Scientist: This site on a putative bacterial toxin-antitoxin nuclease sets acidic side chains beside greasy ones. How does a nanobody cover both without stranding a charge away from water?

The target is: MKFLLDAHLPPSLKKVFLDRGFDTIHTLDLPLQNDTDDSTINRIVTEQERILITKDDDFYDTFIIKQIPVKLVLVKTGNISKNDLKELFEVNLDRIITLLDDNDLLILTKKTLFGYNQ

The starting nanobody is: QVQLVESGGRLVQTGGSLRLSCAASGDTISNMLMGWFRQAPGKEREFVAAINPSGSSTYYADSVAGRFTISRDNAKNTVALQMNSLKPEDTAIYYCAAIRKGYDGPPPTYWGQGTQVTVSS

Predicted structure:
């Protein structure tokens, strides 16, 4: 499994995935960094077969409409510190990976993690 | 439940323009992702255009990008599709769709009955 973390997520979140052996990049690792637009992110995740992790509803819109990205983790935590978000992913990573085997969409809140197919 | 009624479909010549309208009733569309889909005979329904609830983001299929423009008027509870530079391959039944975005499960989609667009050579 390969991942891309969008610009609204802390770059330190990459380590949670990398320490478990998952090929993971952040938008800041891309040539245009914070100037990378949504269409470019969708192209990269499609071409490189990456699962997109994002807070941005525009990616949920394109997932619903075009099935792009093919797999999406939508973060709906609201306000959360970088450390609390990192811990949330650390605690839930095994469930996230397991659910992504059978689901195209995960929705992660502070209290819940659910998987859905279109 | 929202009901959607499309209008404006007709016969036009290649290179022509046409504006489709979708009128919603029974609920407001102001919180919904709105879109246009089309279905040609013997083909599956395909995405054409969509617009988010505020109108700040629009999405287009590659085949229509630069030629079609989606818009919404939340006060009138309507969505429109302006179609320019029409081609014979744009011939289809065009459907308005409303998607009630939710984060608790798959979002329900509501469909209109469609309006026929025919583009002649």
């Amino acid at each position: 499994m390969k991942f891309l973390l969008d610009a609204h997520l802390p770059p330190s979140l990459k380590k949670v995935f990398l320490d478990r052996g998952f090929d993971t990049i952040h938008t800041l690792d891309l040539p245009l960094q914070n100037d990378t637009d949504d269409s470019t992110i969708n192209r990269i995740v499609t071409e490189q077969e990456r699962i997109l992790i994002t807070k941005d509803d525009d990616f949920y819109d394109t997932f619903i409409i075009k099935q792009i990205p093919v797999k999406l983790v939508l973060v709906k935590t609201g306000n959360i510190s970088k450390n609390d978000l990192k811990e949330l992913f650390e605690v839930n990573l095994d469930r996230i990976i397991t659910l992504l085997d059978d689901n195209d969409l995960l929705i992660l809140t502070k209290k819940t993690l659910f998987g859905y197919n279109q | 439940q929202v009901q959607l009624v499309e209008s404006g479909g007709r016969l036009v010549q290649t290179g022509g323009s046409l504006r489709l309208s979708c009128a919603a009733s029974g609920d407001t569309i102001s919180n919904m992702l709105m879109g246009w889909f089309r279905q040609a005979p013997g083909k599956e329904r395909e995405f054409v255009a969509a617009i988010n609830p505020s109108g700040s983001s629009t999405y287009y299929a590659d085949s229509v990008a630069g030629r079609f423009t989606i818009s919404r008027d939340n006060a009138k509870n309507t969505v429109a599709l302006q179609m320019n530079s029409l081609k014979p391959e744009d011939t289809a039944i065009y459907y308005c769709a409303a998607i009630r975005k939710g984060y608790d499960g798959p979002p329900p989609t509501y469909w209109g009955q469609g309006t026929q667009v025919t583009v002649s050579s």

Colleague: We can compare mutations, bearing in mind that every structure and binding outcome here is predicted, not measured. Numbering runs sequentially along each chain, without an antibody scheme. Each variant is made from the best design so far, the parent.

Scientist: The binder's Y103, in CDR3, hydrogen-bonds to target D57 and lies against Y60, L74, K76 and I107. Would Y103K strengthen binding?

Colleague: No, predicted binding weakens sharply, and no reliable pose emerges. Lysine probably cannot replace the ring's broad surface, and it brings positive charge near target K76.

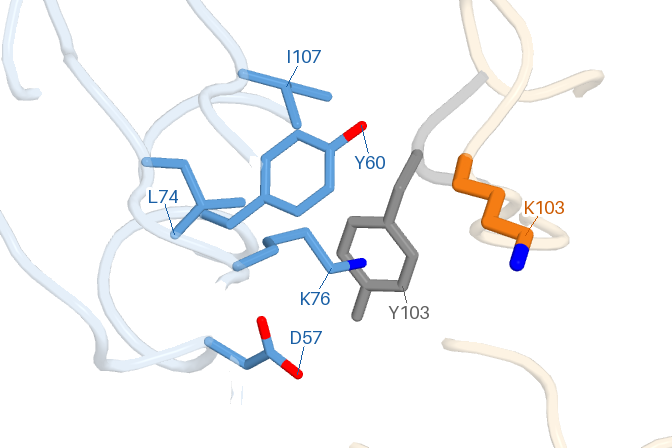
Y103K beside target D57, Y60, L74, K76 and I107, with the old side chain gray, the new orange and target residues blue. The close-ups each come from a single predicted structure, whose polar contacts are dashed; the description keeps to bonds found in a majority of the models.

Scientist: Would Y59H/Y103R disrupt binding? Besides replacing that ring, it changes CDR2's Y59, which hydrogen-bonds to target D61 and packs against D61, T62 and I65.

Colleague: Yes, severely, in the prediction. The complex is too uncertain to read, and either mutation could be responsible.

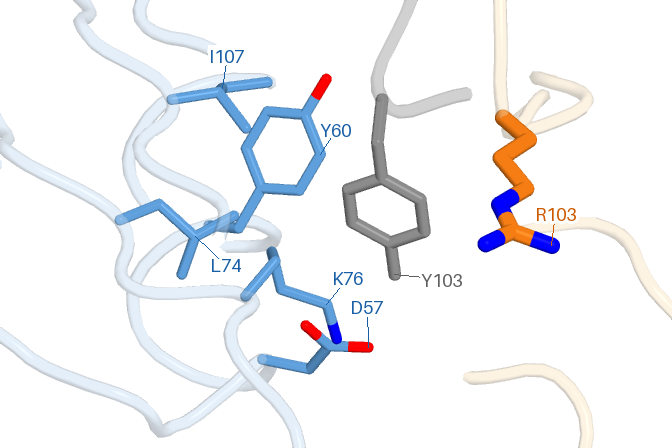
Y103R laid onto the parent's pose, near target D57, Y60, L74, K76 and I107.

Scientist: Would Y103R alone, replacing the same ring, bind less well than the parent?

Colleague: Yes, far less well by prediction, again without a dependable pose. This mutation suffices for the loss, suggesting that the pocket prefers an aromatic ring to a long cation.

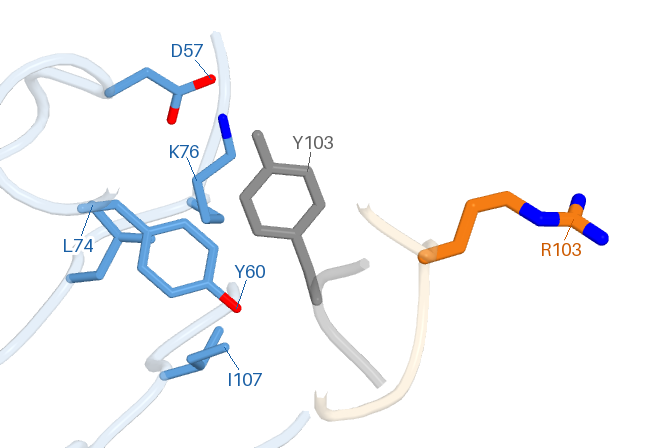
Y103R superposed on the parent's pose, with target D57, Y60, L74, K76 and I107.

Scientist: CDR1's L33 rests on target D61 and I65, and CDR2's S57 hydrogen-bonds to target D58. Would L33V/S57K tighten binding?

Colleague: No, it is expected to loosen. K57 forms a salt bridge with D58, but V33 keeps only I65. Binder Y59 also loses D61, and the binder's framework Y60 loses its backbone hydrogen bond to target K66. The new bridge apparently cannot cover those losses.

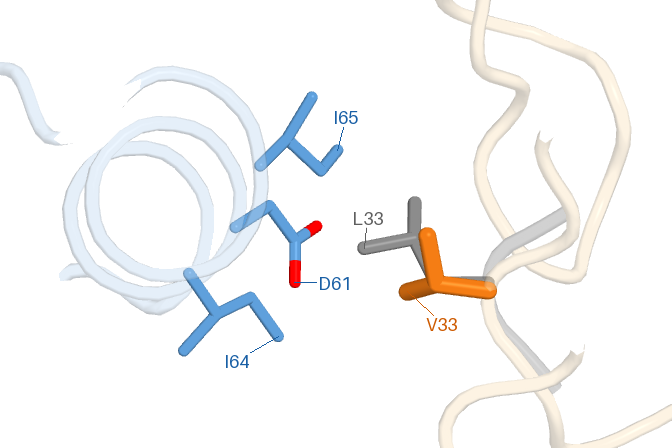
L33V beside target D61, I64 and I65.

Scientist: Would L33V by itself, shortening that contact with D61 and I65, disrupt binding?

Colleague: Yes, the computed loss is large, with no convincing pose. Leucine's extra reach seems to matter, and K57 may have cushioned its removal before.

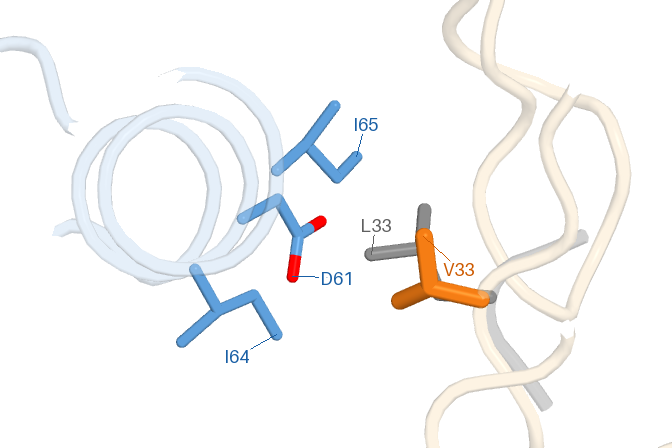
L33V alone, with target D61, I64 and I65.

Scientist: Would Y59R/P107M bind less well? Binder Y59 covers target D61, T62 and I65, while CDR3's P107 sits against target I64.

Colleague: Yes, it is predicted to be much weaker and has no trustworthy pose. Losing the ring or the proline's rigidity could each hurt.

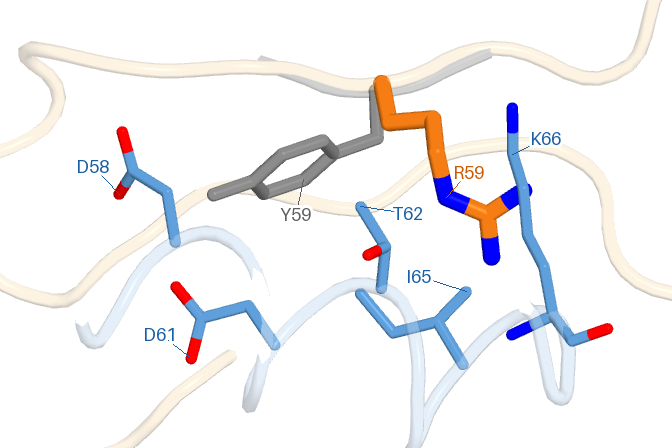
Y59R laid onto the parent's pose, near target D58, D61, T62, I65 and K66.

Scientist: Would L33E/D104N strengthen binding? Binder L33 touches target D61 and I65, and CDR3's D104 has a backbone hydrogen bond to target Y116.

Colleague: No, modelled binding falls steeply, leaving the pose unresolved. A carboxylate between acidic D61 and greasy I65 is a plausible culprit, though it isn't tested alone.

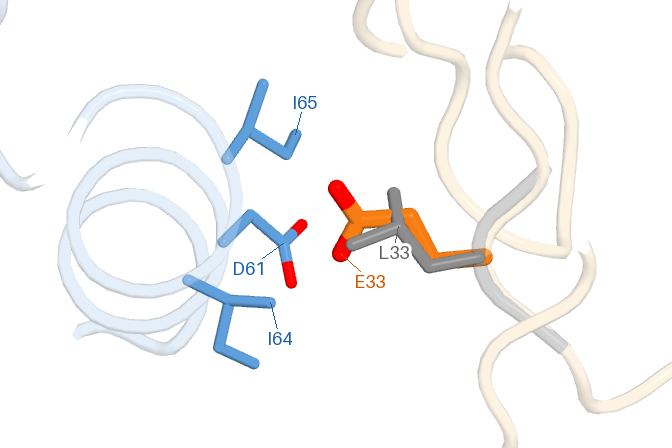
L33E placed on the parent's pose, beside target D61, I64 and I65.

Scientist: CDR3's G102 makes a backbone hydrogen bond to target Y60. Would G102V disrupt binding?

Colleague: No, it enhances predicted binding and becomes the parent. V102 keeps that bond and adds nothing, so contacts don't explain the gain. Valine may restrain a loop that glycine left flexible.

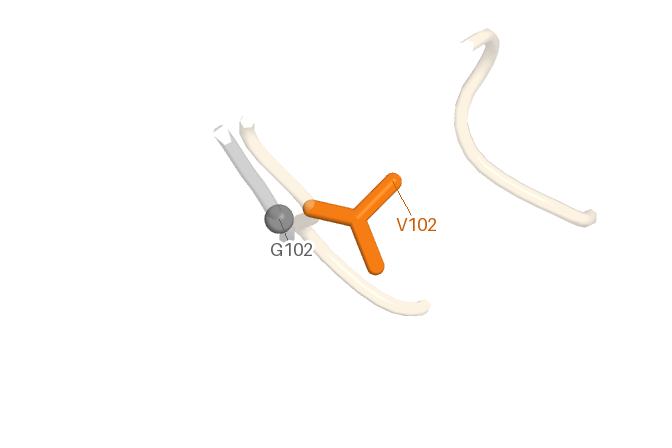
G102V, with no target residue close enough to be drawn.

Scientist: In this parent, CDR2's N52 only grazes target D61, and binder D104 grazes target Y116. Would N52L/D104T bind less well?

Colleague: Yes, less well in the model. L52 packs against D61 and T104 makes a backbone hydrogen bond to Y116, but binder Y59 loses its hold on D61. Leucine may be crowding a polar partner away from the acid.

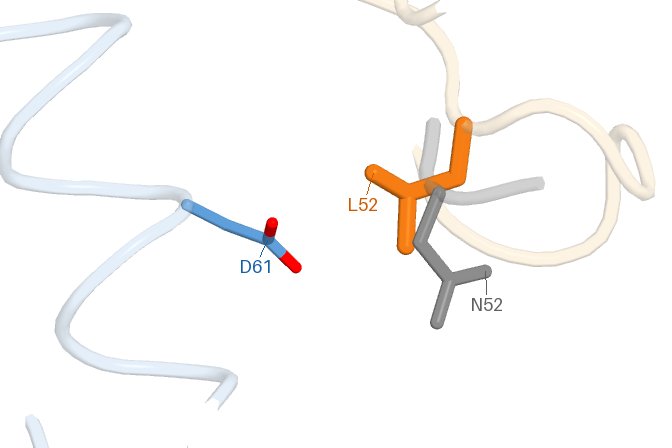
N52L beside target D61.

Scientist: Binder S57 now just brushes target D58, while Y59 hydrogen-bonds to D58 and D61 and packs against D61, T62 and I65. Would S57N/Y59I strengthen binding?

Colleague: Yes, it is predicted to, and both mutations carry forward. N57 settles against D58. I59 gives up the hydrogen bonds but keeps the packing and adds target K66. A snug nonpolar fit may matter more than the hydroxyl, although the credit is shared.

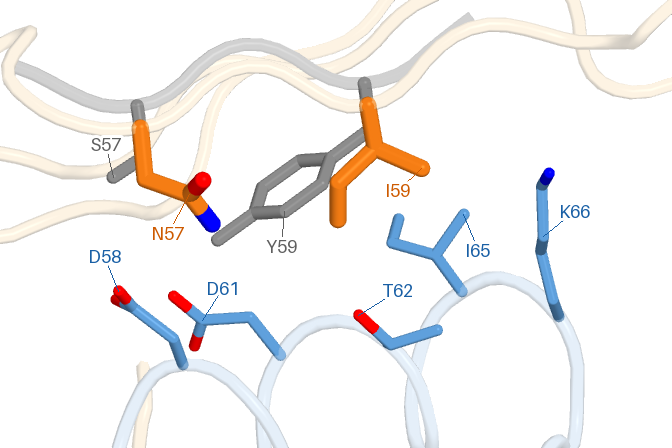
Y59I and S57N, with target D58, D61, T62, I65 and K66.

Scientist: Would I59Y/V102D disrupt binding? It replaces that isoleucine and the valine whose backbone bonds to target Y60.

Colleague: Yes, heavily, according to the prediction. Y59 packs against only T62 and I65, and binder N57 leaves D58. D102 keeps the backbone bond, and binder K101 gains target I64. Since earlier parents tolerate Y59, I suspect the added charge near an acidic site, but it isn't isolated.

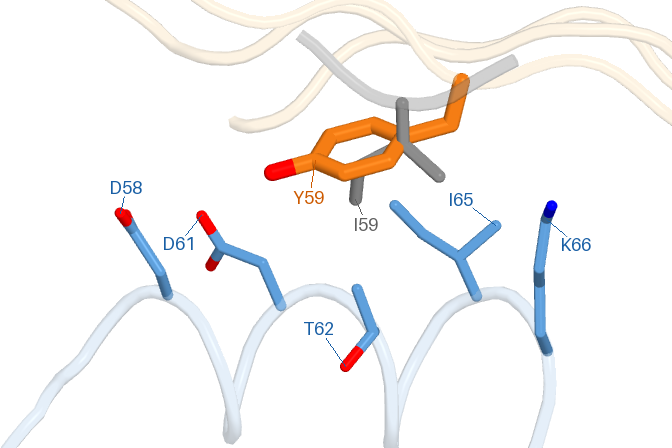
I59Y beside target D58, D61, T62, I65 and K66.

Scientist: CDR3's P106 lightly touches target N117. Would P106R bind less well?

Colleague: No, about as well by prediction, so the parent stays. R106 hydrogen-bonds to N117's backbone and lies against target Q118. Contacts with this probably mobile chain end may be worth little.

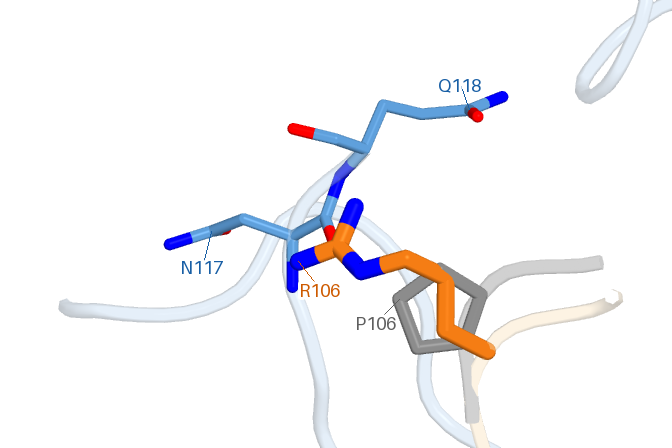
P106R beside target N117 and Q118.

Scientist: Also in CDR3, G105 skims target Y60 and Y116, and P108 has no steady contact. Would G105T/P108K strengthen binding?

Colleague: Yes, computed binding improves, making this the parent. T105 only brushes target F114, and K108 has no steady partner. Elsewhere, binder N52 gains a hydrogen bond to target D58 and K101 packs against target Y60 and I64, while V102 loses its backbone bond. The pair may act indirectly by reshaping the loop.

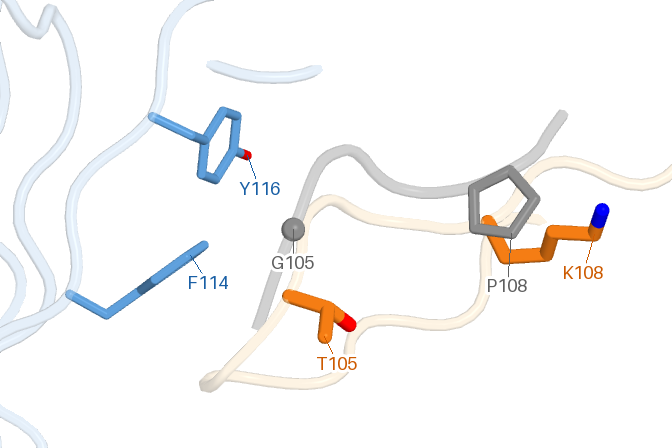
G105T and P108K, with target F114 and Y116.

Scientist: Would N57S/T105S disrupt binding, given that binder N57 leans on target D58 and T105 brushes F114?

Colleague: No, predicted binding looks undisturbed, and the parent is retained. S57 hydrogen-bonds to D58, and S105 grazes F114 and Y116. Small polar residues seem interchangeable here.

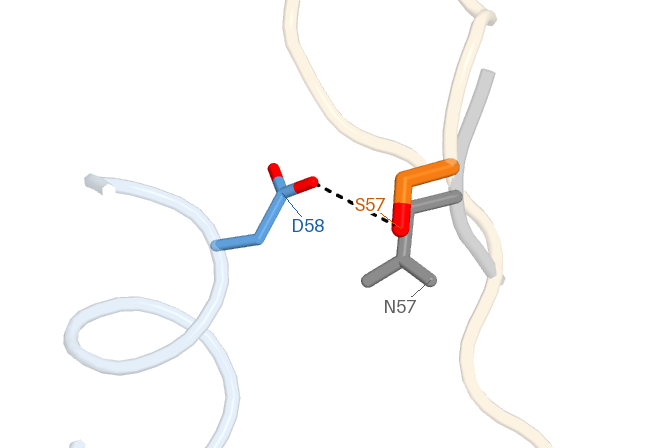
N57S beside target D58.

Scientist: CDR3's K101 forms salt bridges with target D57 and D61 and packs against Y60 and I64. Would L33V/K101P, which also shortens the leucine on D61 and I65, bind less well?

Colleague: Yes, far less well in the prediction, with no credible pose. Proline cannot make those bridges, but L33V is damaging alone in the starting design, so the lysine's share is unknown.

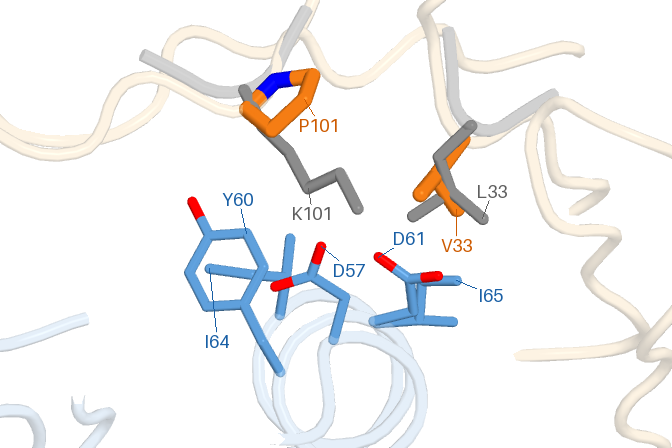
K101P and L33V, with target D57, Y60, D61, I64 and I65.

Scientist: Binder N52 hydrogen-bonds to target D58, and P107 rests on I64 and Y116. Would N52R/P107W strengthen binding?

Colleague: No, it is expected to weaken. R52 forms salt bridges with D58 and D61, and W107 reaches target Y60, F63, I64, L105 and Q118. Despite further gains elsewhere, binder L33 and A50 both lose target I65, and N57 loses D58. The bulkier pair probably shifts the binder off its close fit.

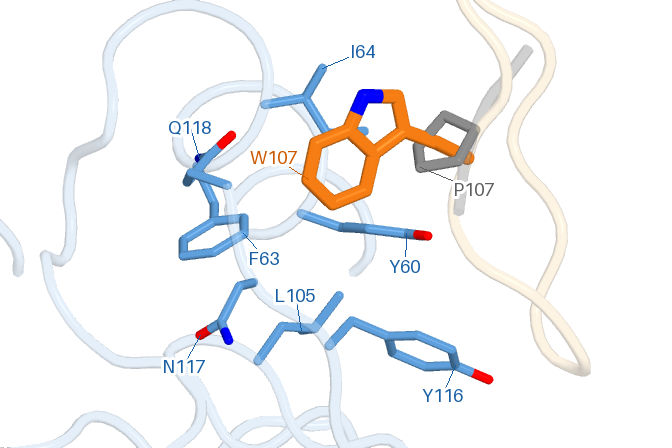
P107W among target Y60, F63, I64, L105, Y116, N117 and Q118.

Scientist: CDR2's A50 sits against target I65, and I59 covers D61, T62, I65 and K66. Would A50R/I59Y disrupt binding?

Colleague: Yes, modelled binding drops greatly. R50 hydrogen-bonds to target T62 and D58's backbone while packing against D61 and I65. Y59 keeps T62 but otherwise turns toward target D38, S39 and N42. Binder N52 and Y60 lose their hydrogen bonds, and K101 loses I64. Arginine may be too large for alanine's space, though the tyrosine could contribute.

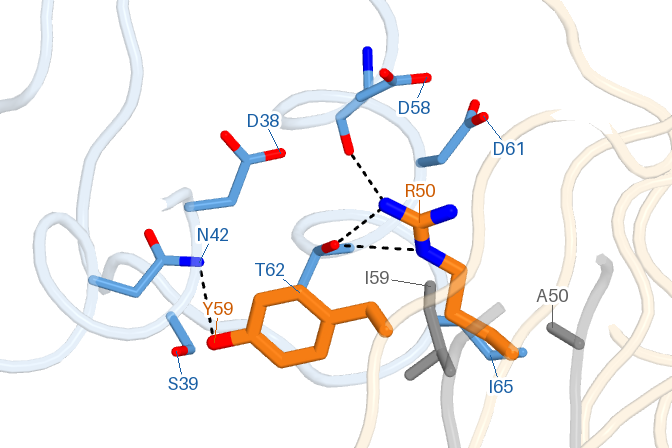
I59Y and A50R, with target D38, S39, N42, D58, D61, T62 and I65.

Scientist: Binder Y103 still hydrogen-bonds to target D57 and nestles among Y60, L74, K76 and I107, while D104 grazes F114. Would Y103Q/D104N bind less well?

Colleague: Yes, the predicted loss is large. Q103 merely brushes target T109 and Y116, and N104 brushes F114 and Y116. Binder P106 loses both those aromatics, and P107 loses Y116. The missing ring likely unseats the loop, consistent with the other replacements at 103, though D104N may add to it.

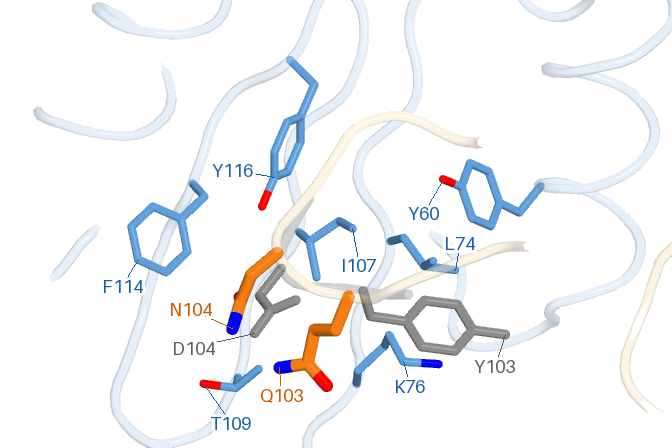
Y103Q and D104N, with target Y60, L74, K76, I107, T109, F114 and Y116.

Scientist: Which design is best overall?

Colleague: The one carrying S57N/Y59I/G102V/G105T/P108K. It is predicted to bind far better than the start, with a confidently modelled interface.

Its sequence is: QVQLVESGGRLVQTGGSLRLSCAASGDTISNMLMGWFRQAPGKEREFVAAINPSGSNTIYADSVAGRFTISRDNAKNTVALQMNSLKPEDTAIYYCAAIRKVYDTPPKTYWGQGTQVTVSS

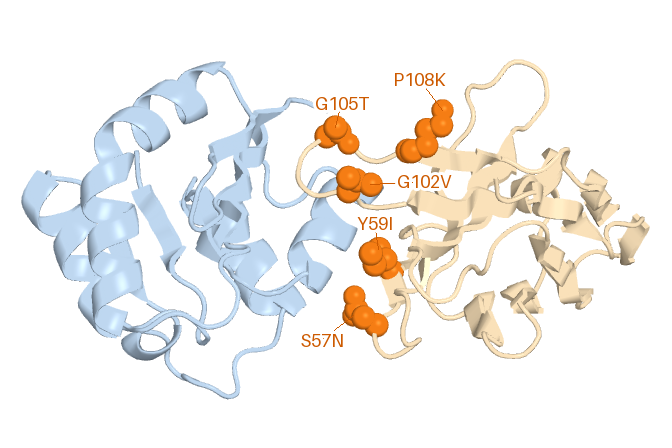
The final complex, with the target pale blue, the binder pale orange and side chains that differ from the start as orange spheres.

Scientist: So what does this target want from a binder?

Colleague: The predictions favor tyrosine at binder position 103, covering target Y60, L74, K76 and I107 while hydrogen-bonding to D57. They favor a close nonpolar fit around target I65, supplied by L33, framework F47, a small A50 and I59. Binder I99 and P107 cover target I64, and P106 lies on F114 and Y116.

The target's acids are met by binder K101, bridging D57 and D61, and by modest polar residues at 52 and 57 beside D58. Replacing CDR3's glycines with valine at 102 and, alongside P108K, threonine at 105 is also favored, perhaps through loop shape.

The predictions argue against removing the ring at 103 or shortening L33. Less certainly, since these come in pairs, they discourage acids at 33 or 102 and bulky residues at 50, 52 or 107. Extra contacts, even salt bridges, bring no predicted gain when the packing around I65 suffers.